Sequence edits at the interface of a nanobody with a YdeI/OmpD-associated family protein

The target is a YdeI/OmpD-associated family protein from an unclassified Zunongwangia.

Target sequence: MLKYVAEATANQKLGAIVKPEISKQLILPPELKDLFKKDEELKKDFAKLPDCKQREYGEYIIEAKKESTKQRRLEKIIPLIKKGVGLNDHYRKT

Starting nanobody, numbered sequentially along the chain: QVQLVESGGGLVQVGGSLRLSCVVSGSDFKYAEIGWYRQAPGKRREMVADINILDRTEYAGSVKGRFTISRDNAKKTSYLQMNNVKPEDTGVYYCRLTFLGDYWGQGTQVTVSS

Structure prediction before any mutation:
């Protein structure tokens, strides 16, 4: 966490609605890119999330190795993204 | 309330083709996984074809290369194109939708005659 948080690329965020991490270490997984191509409103909802929440969702999809697991995880996160919350927000509150 | 209605079943000759449709209402169809299943008399219901949220498909070995699953999100409809049908393809075909729940249609009969 420490050294890649200090990576010099952090200061190059430009006015993209998504506010992508300029860092080369944070890449949106192909499954999310494909989902957002077919659903622009979901893409906008995702882009409103803070960067840390966006990273949580990306990592959650990347961790899945089987297609069936990726499908179940995509189903889970869609209503959460629409609500504007992160993957673990309700869990942390409780 | 989620409803699934299959149609397009009927009598088809061996080697022929048939296209089944599954129209869905009451669900956010574009996010769903859609499956087609079949059941012959006295047998268990078996998966035939599946299409996930990203349009990636899987098929039972017995139908691979002959059947094609597809979806039209604008029409909230899944299709099963059945080509080069065989007698063992006879049965009731059900569509299945999975998204925030698991839902089945009532089925449509396909009968392959020689």
């Amino acid at each position: 966490m420490l050294k890649y948080v200090a990576e010099a690329t952090a200061n190059q965020k430009l006015g993209a609605i998504v506010k992508p991490e300029i860092s080369k270490q944070l890449i949106l997984p192909p499954e999310l890119k494909d989902l957002f191509k077919k659903d622009e409103e979901l893409k906008k909802d995702f882009a409103k999330l803070p960067d840390c929440k966006q990273r949580e969702y990306g990592e959650y999809i990347i961790e899945a190795k089987k297609e069936s697991t990726k499908q179940r995880r995509l189903e889970k996160i869609i209503p959460l993204i629409k609500k504007g919350v992160g993957l673990n927000d309700h869990y942390r509150k409780t | 309330q989620v409803q699934l209605v299959e149609s397009g079943g009927g009598l088809v000759q061996v080697g022929g083709s048939l296209r089944l449709s599954c129209v869905v209402s009451g669900s956010d169809f574009k996010y769903a996984e859609i499956g087609w299943y079949r059941q012959a008399p006295g047998k268990r219901r078996e998966m035939v074809a599946d299409i996930n949220i990203l349009d990636r498909t899987e098929y039972a070995g017995s139908v691979k290369g002959r059947f094609t699953i597809s979806r039209d999100n604008a029409k909230k409809t899944s299709y099963l194109q059945m080509n080069n049908v065989k007698p063992e393809d006879t049965g009731v075909y059900y569509c299945r939708l999975t998204f925030l729940g698991d839902y089945w249609g009532q089925g449509t009969q396909v009968t392959v005659s020689s």

All structures and effects on binding are computed rather than measured, and reflect how a structure prediction model judges each interface.

The first mutant, D55P in the nanobody's CDR2, is predicted to weaken binding greatly relative to the starting design. D55 forms a salt bridge with target K38, whereas the mutant cannot be placed reliably on the target. Proline removes the charge and restricts the backbone, and either change could be responsible.

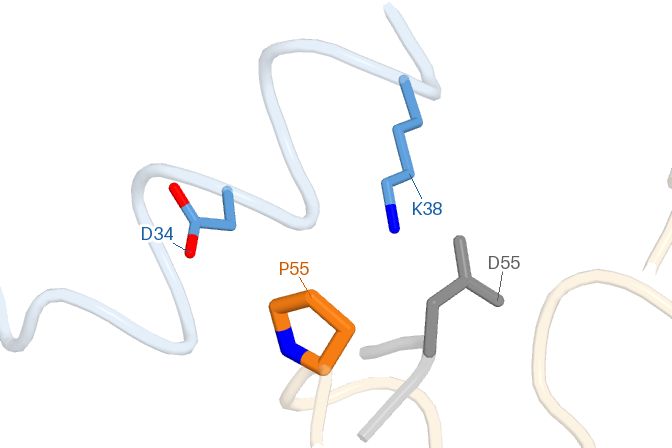
D55P beside target D34 and K38, with the old side chain in gray, the new one in orange and target residues in blue. Each close-up shows one of several predicted models, with close polar atoms joined by dashes; only those that persist from model to model count as bonds in the text.

D55F+T98S, which spans CDR2 and CDR3, is also predicted to weaken binding severely. Phenylalanine cannot replace the salt bridge to target K38, and serine trims a threonine that only grazes target R72 and E75. No dependable pose emerges, and the effects of the two edits cannot be separated.

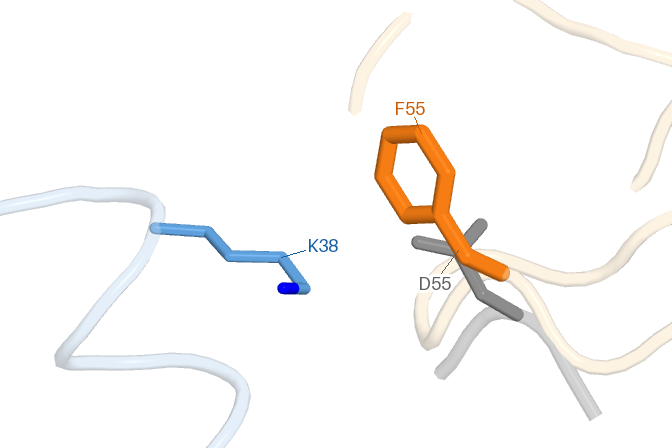
The D55F edit next to target K38.

With I53Y in CDR2, binding is predicted to weaken sharply. I53 lies against target L35, Q71 and L74 and makes backbone hydrogen bonds with K38 and Q71. The mutant's placement is uncertain, but a rigid ring with a polar tip may fit poorly into this largely hydrophobic patch.

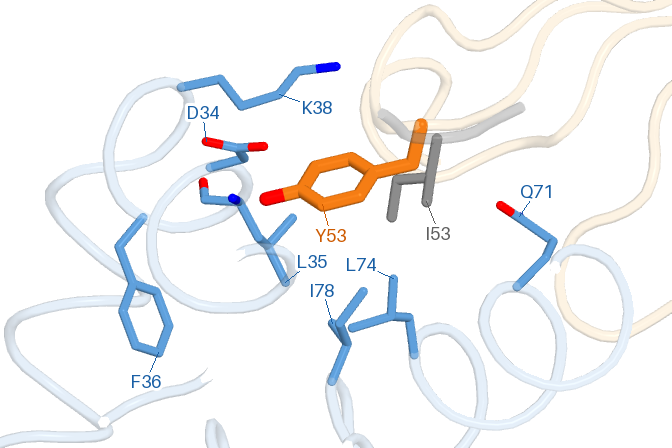
I53Y laid onto the earlier design's pose, among target L35, K38, Q71, L74 and I78.

E33D in CDR1 is predicted to weaken binding by a wide margin. E33 rests on target Q71 and forms a salt bridge with R72, close to the like charge of E75. Aspartate keeps the charge but is one methylene shorter, so lost reach is a plausible cause, although there is no trustworthy pose to confirm it.

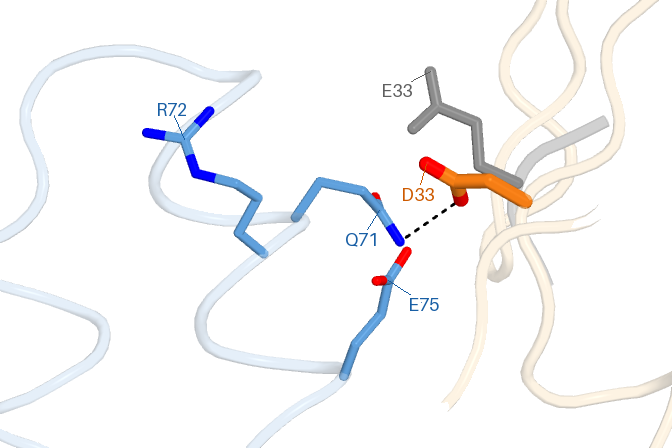
E33D with target Q71, R72 and E75.

T98K in CDR3 leaves predicted binding essentially unchanged. Threonine makes only glancing contact with target R72 and E75, and lysine merely brushes E75 without forming the salt bridge its charge might allow. The starting design remains the current lead.

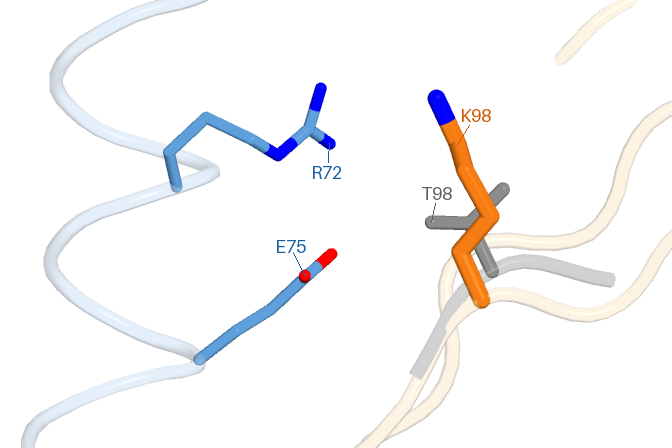
T98K near target R72 and E75.

Y31H+I53M, in CDR1 and CDR2, is predicted to strengthen binding. Y31 contacts target L35, D39, I78 and K82 and hydrogen-bonds to D39. The smaller histidine keeps that bond and the I78 contact while adding a backbone hydrogen bond with Q71. At binder position 53, methionine retains the contacts with target Q71 and L74, gives up those with L35 and K38, and extends to E75 and I78. In CDR3, L100 gains packing and a backbone hydrogen bond with target E75. A smaller ring and a flexible hydrophobic chain may together let the loops settle along the target helix, though neither edit can be credited alone. Both are carried forward in the current lead.

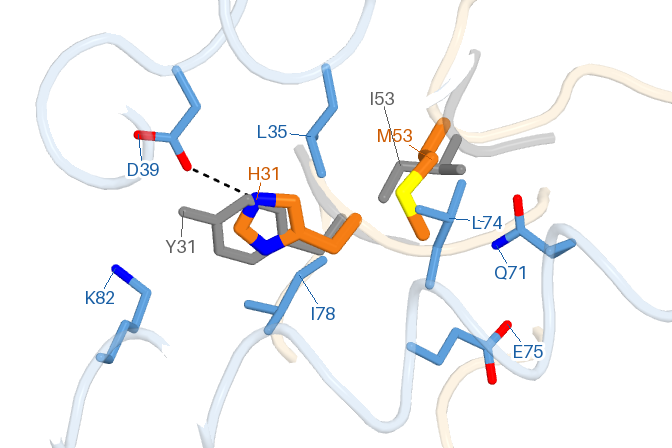
Y31H+I53M among target L35, D39, Q71, L74, E75, I78 and K82.

On this background, the CDR2 pair N52R+L54F is predicted to weaken binding drastically. N52 has only marginal contact with target Q71, while L54 sits against E31, D34 and L35. Both replacements are larger and may crowd the interface, but the mutant has no credible pose from which to assign a cause.

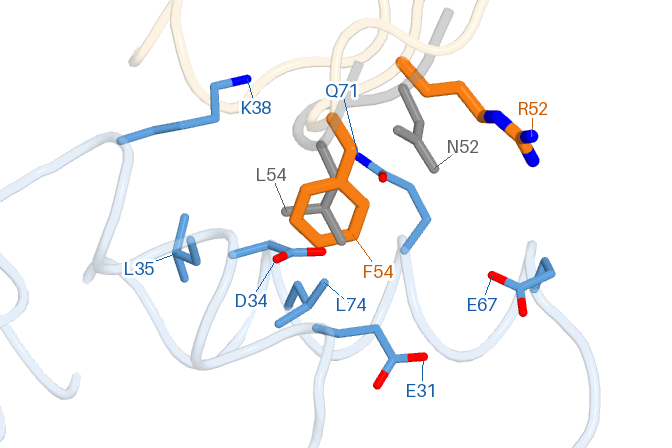
N52R+L54F with target E31, D34, L35, E67 and Q71.

L54K is likewise predicted to weaken binding greatly, and its position on the target is unresolved. Lysine might seem to complement target E31 and D34, but leucine also touches the hydrophobic L35. The site probably favors a nonpolar group lying against the carbon portions of these residues over a countercharge.

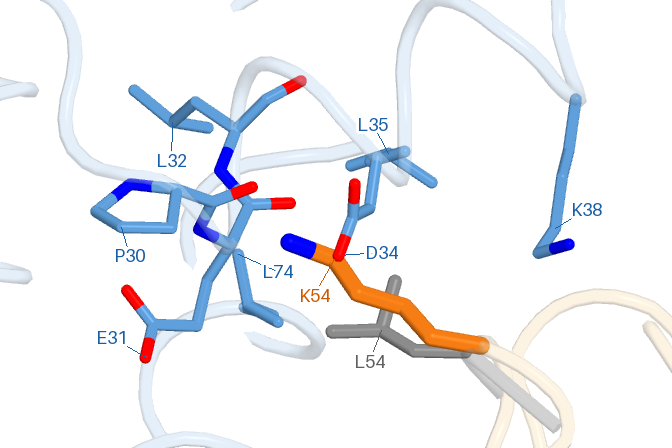
L54K superimposed on the earlier design's pose, with target E31, D34, L35, K38 and L74.

For L100V in CDR3, the prediction is much weaker binding. Leucine provides both packing and a backbone hydrogen bond at target E75, whereas valine scarcely reaches that residue. A shorter side chain that branches next to the backbone may both cover less surface and shift the loop out of hydrogen-bonding position.

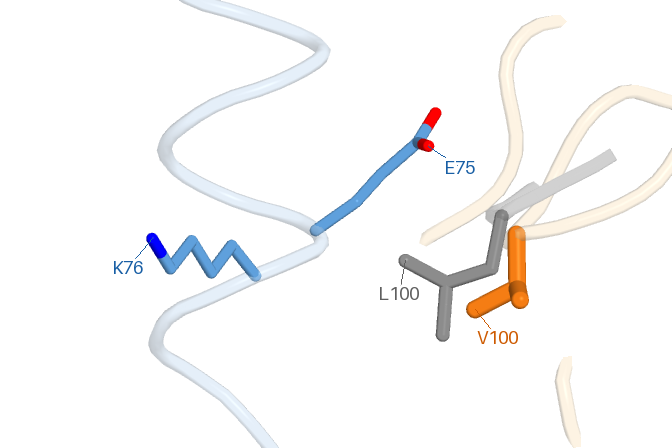
L100V beside target E75 and K76.

K30M in CDR1 is predicted to strengthen binding. Lysine forms a salt bridge with target D39, and methionine lies against the same residue without a charge. The contacts alone do not explain the gain, though an exposed salt bridge can be worth little, and a neutral chain may be better tolerated beside target K38. K30M joins Y31H+I53M in the current lead.

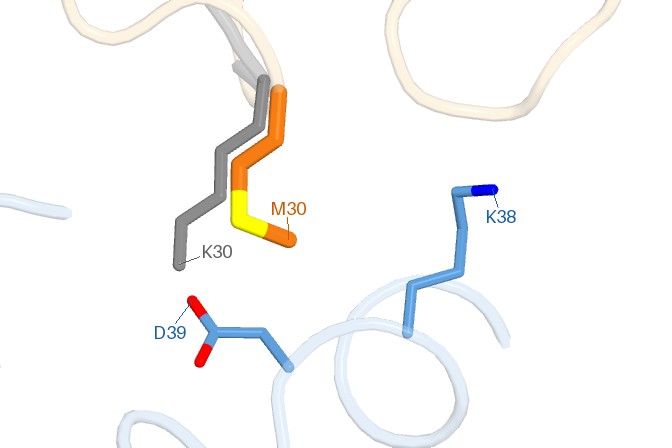
K30M with target K38 and D39.

L54Q is predicted to weaken binding substantially. Of leucine's contacts with target E31, D34 and L35, glutamine keeps only the first, and binder R56 loses its salt bridges to E31 and D34. As with L54K, a polar replacement fares badly, which suggests that leucine holds this part of CDR2 in place for its neighbors.

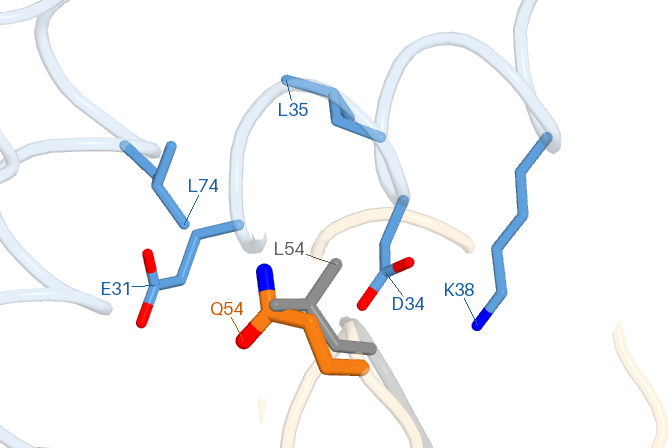
L54Q among target E31, D34, L35, K38 and L74.

Combining E33R+R56Y is predicted to weaken binding heavily. Arginine at binder position 33 loses the salt bridge to target R72 and hardly meets Q71, and binder H31 loses its backbone hydrogen bond with Q71. In CDR2, tyrosine replaces the salt bridges of R56 to target E31, D34 and E67 with a hydrogen bond to D34. Charge pairing is lost at both sites, so either edit could account for the result.

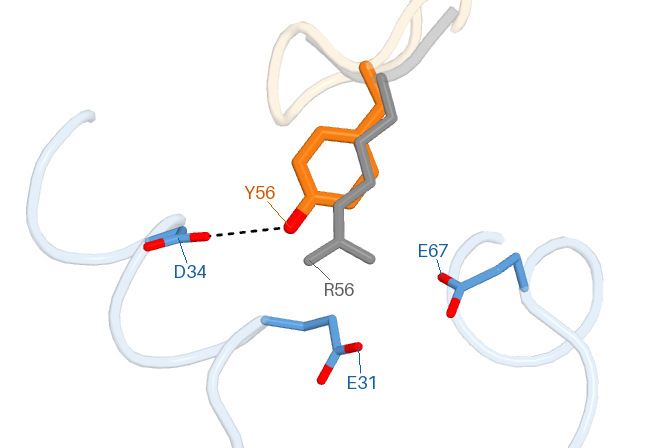
The R56Y edit facing target E31, D34 and E67.

T98H is predicted to strengthen binding. Where threonine only skims target Q71, R72 and E75, histidine rests against R72 and hydrogen-bonds to both R72 and E75. Its ring can donate and accept hydrogen bonds, which may suit this oppositely charged pair better than the lysine tried earlier. Binder E33 is also no longer close to the like charge of target E75, although binder R96 now approaches target R72. The current lead becomes K30M+Y31H+I53M+T98H.

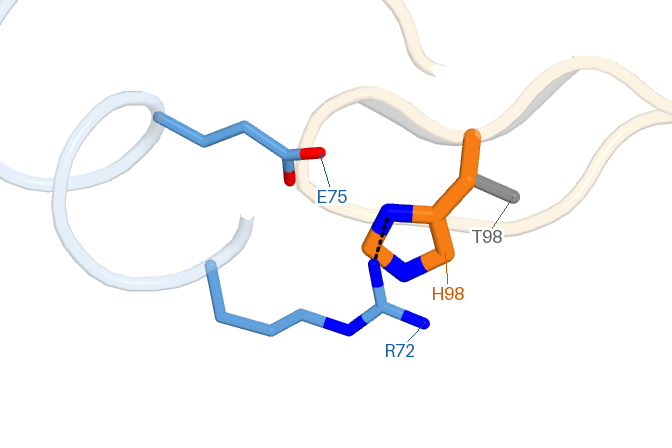
T98H alongside target R72 and E75.

R56K makes no appreciable difference to predicted binding. Arginine pairs with target E31, D34 and E67 but lies near the positive K70. Lysine keeps only the E67 bridge and avoids K70, while binder M53 loses a contact with target L35 that it has regained in the current lead. The lost attraction and relieved repulsion may roughly cancel, and R56 is retained.

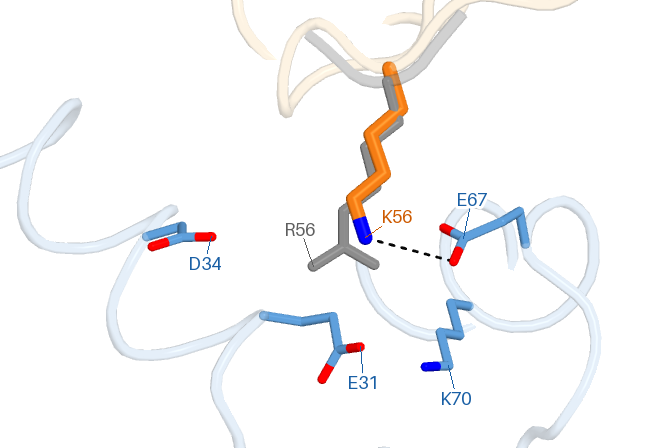
R56K with target E31, D34, E67 and K70.

Predicted binding also holds steady with E33L. Leucine still lies against target Q71 but cannot form the salt bridge to R72. Elsewhere in the binder, M53 loses its packing with Q71, H98 loses its hydrogen bond to R72, and R96 is no longer near that arginine. Taken with E33D, this suggests that reaching Q71 matters more than carrying a negative charge, although the two edits are made on different backgrounds. The current lead keeps E33.

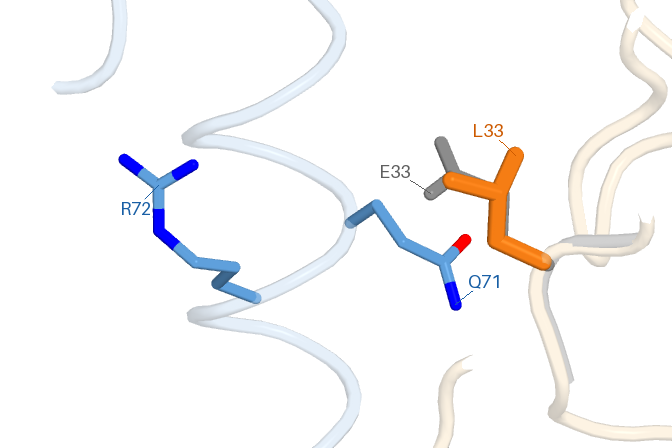
E33L next to target Q71 and R72.

D55Y is predicted to weaken binding and is not adopted. Tyrosine lies along target K38 in place of the salt bridge, and binder M53 loses contact with target L35. The predicted loss is milder than in the earlier mutants at this position, but all are consistent with a preference for a small acidic residue opposite K38.

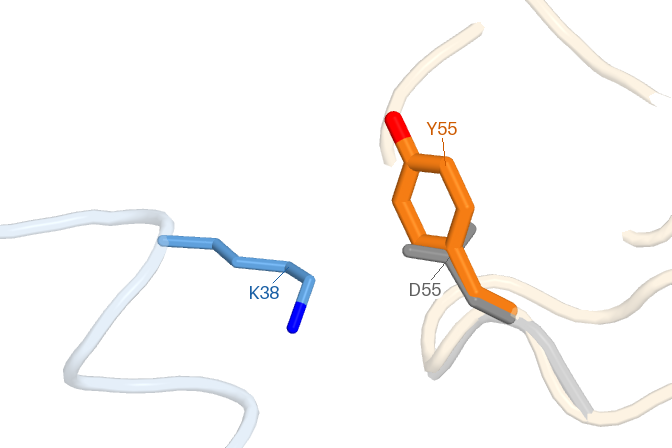
D55Y beside target K38.

L54V+H98K is predicted to weaken binding greatly. Leucine here contacts target E31, D34, L35 and L74, whereas the shorter valine reaches only D34. Lysine at binder position 98 forfeits histidine's hydrogen bonds and sets a positive charge near target R72. A salt bridge gained between binder D28 and target K82 does not compensate, nor does the separation of binder R96 from R72. Both edits plausibly contribute, and neither is kept.

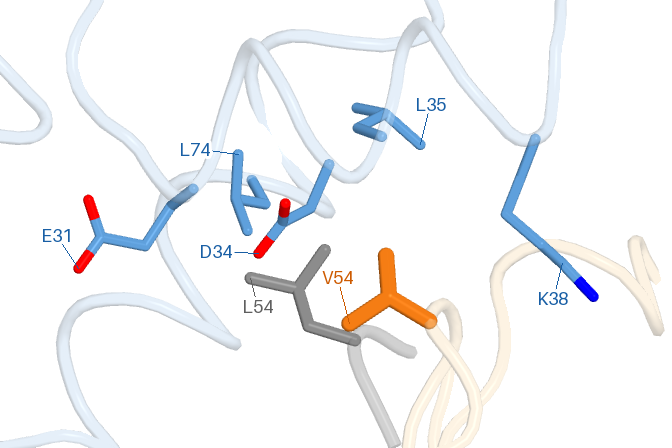
The L54V edit among target E31, D34, L35, K38 and L74.

The best design overall is K30M+Y31H+I53M+T98H, which has a confidently modelled interface and is predicted to bind far more strongly than the starting nanobody.

Final sequence: QVQLVESGGGLVQVGGSLRLSCVVSGSDFMHAEIGWYRQAPGKRREMVADINMLDRTEYAGSVKGRFTISRDNAKKTSYLQMNNVKPEDTGVYYCRLHFLGDYWGQGTQVTVSS

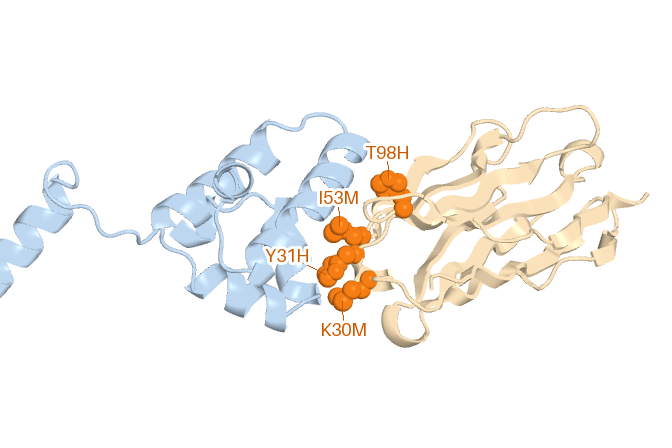
The whole final complex, with the target in pale blue, the binder in pale orange and the side chains changed by K30M+Y31H+I53M+T98H as orange spheres.

The predictions favor a binder that covers the target's helical patch of L35, L74 and I78 with aliphatic CDR2 side chains, namely methionine at position 53 (tested only together with H31) and leucine at 54. Beside them, they favor aspartate at 55 opposite target K38, and arginine or lysine at 56 within reach of target E67. In CDR1, the preferred residues are a neutral methionine at 30 and a hydrogen-bonding histidine at 31, both meeting target D39, with glutamate or leucine at 33 to reach target Q71. In CDR3, histidine at 98 links target R72 and E75, while F99 and L100 cover E75 and L100 adds a backbone hydrogen bond.

The same predictions argue against tyrosine at binder position 53, polar or charged residues at 54, loss of the aspartate at 55, and shorter side chains at 33 or 100. Phenylalanine and valine at 54 and charge reversal at 33 are also suspect, though each is seen only alongside another edit. Although this target surface is rich in charges, the modelled gains come with packing and hydrogen bonds, and no mutant that adds a positive charge is predicted to strengthen binding.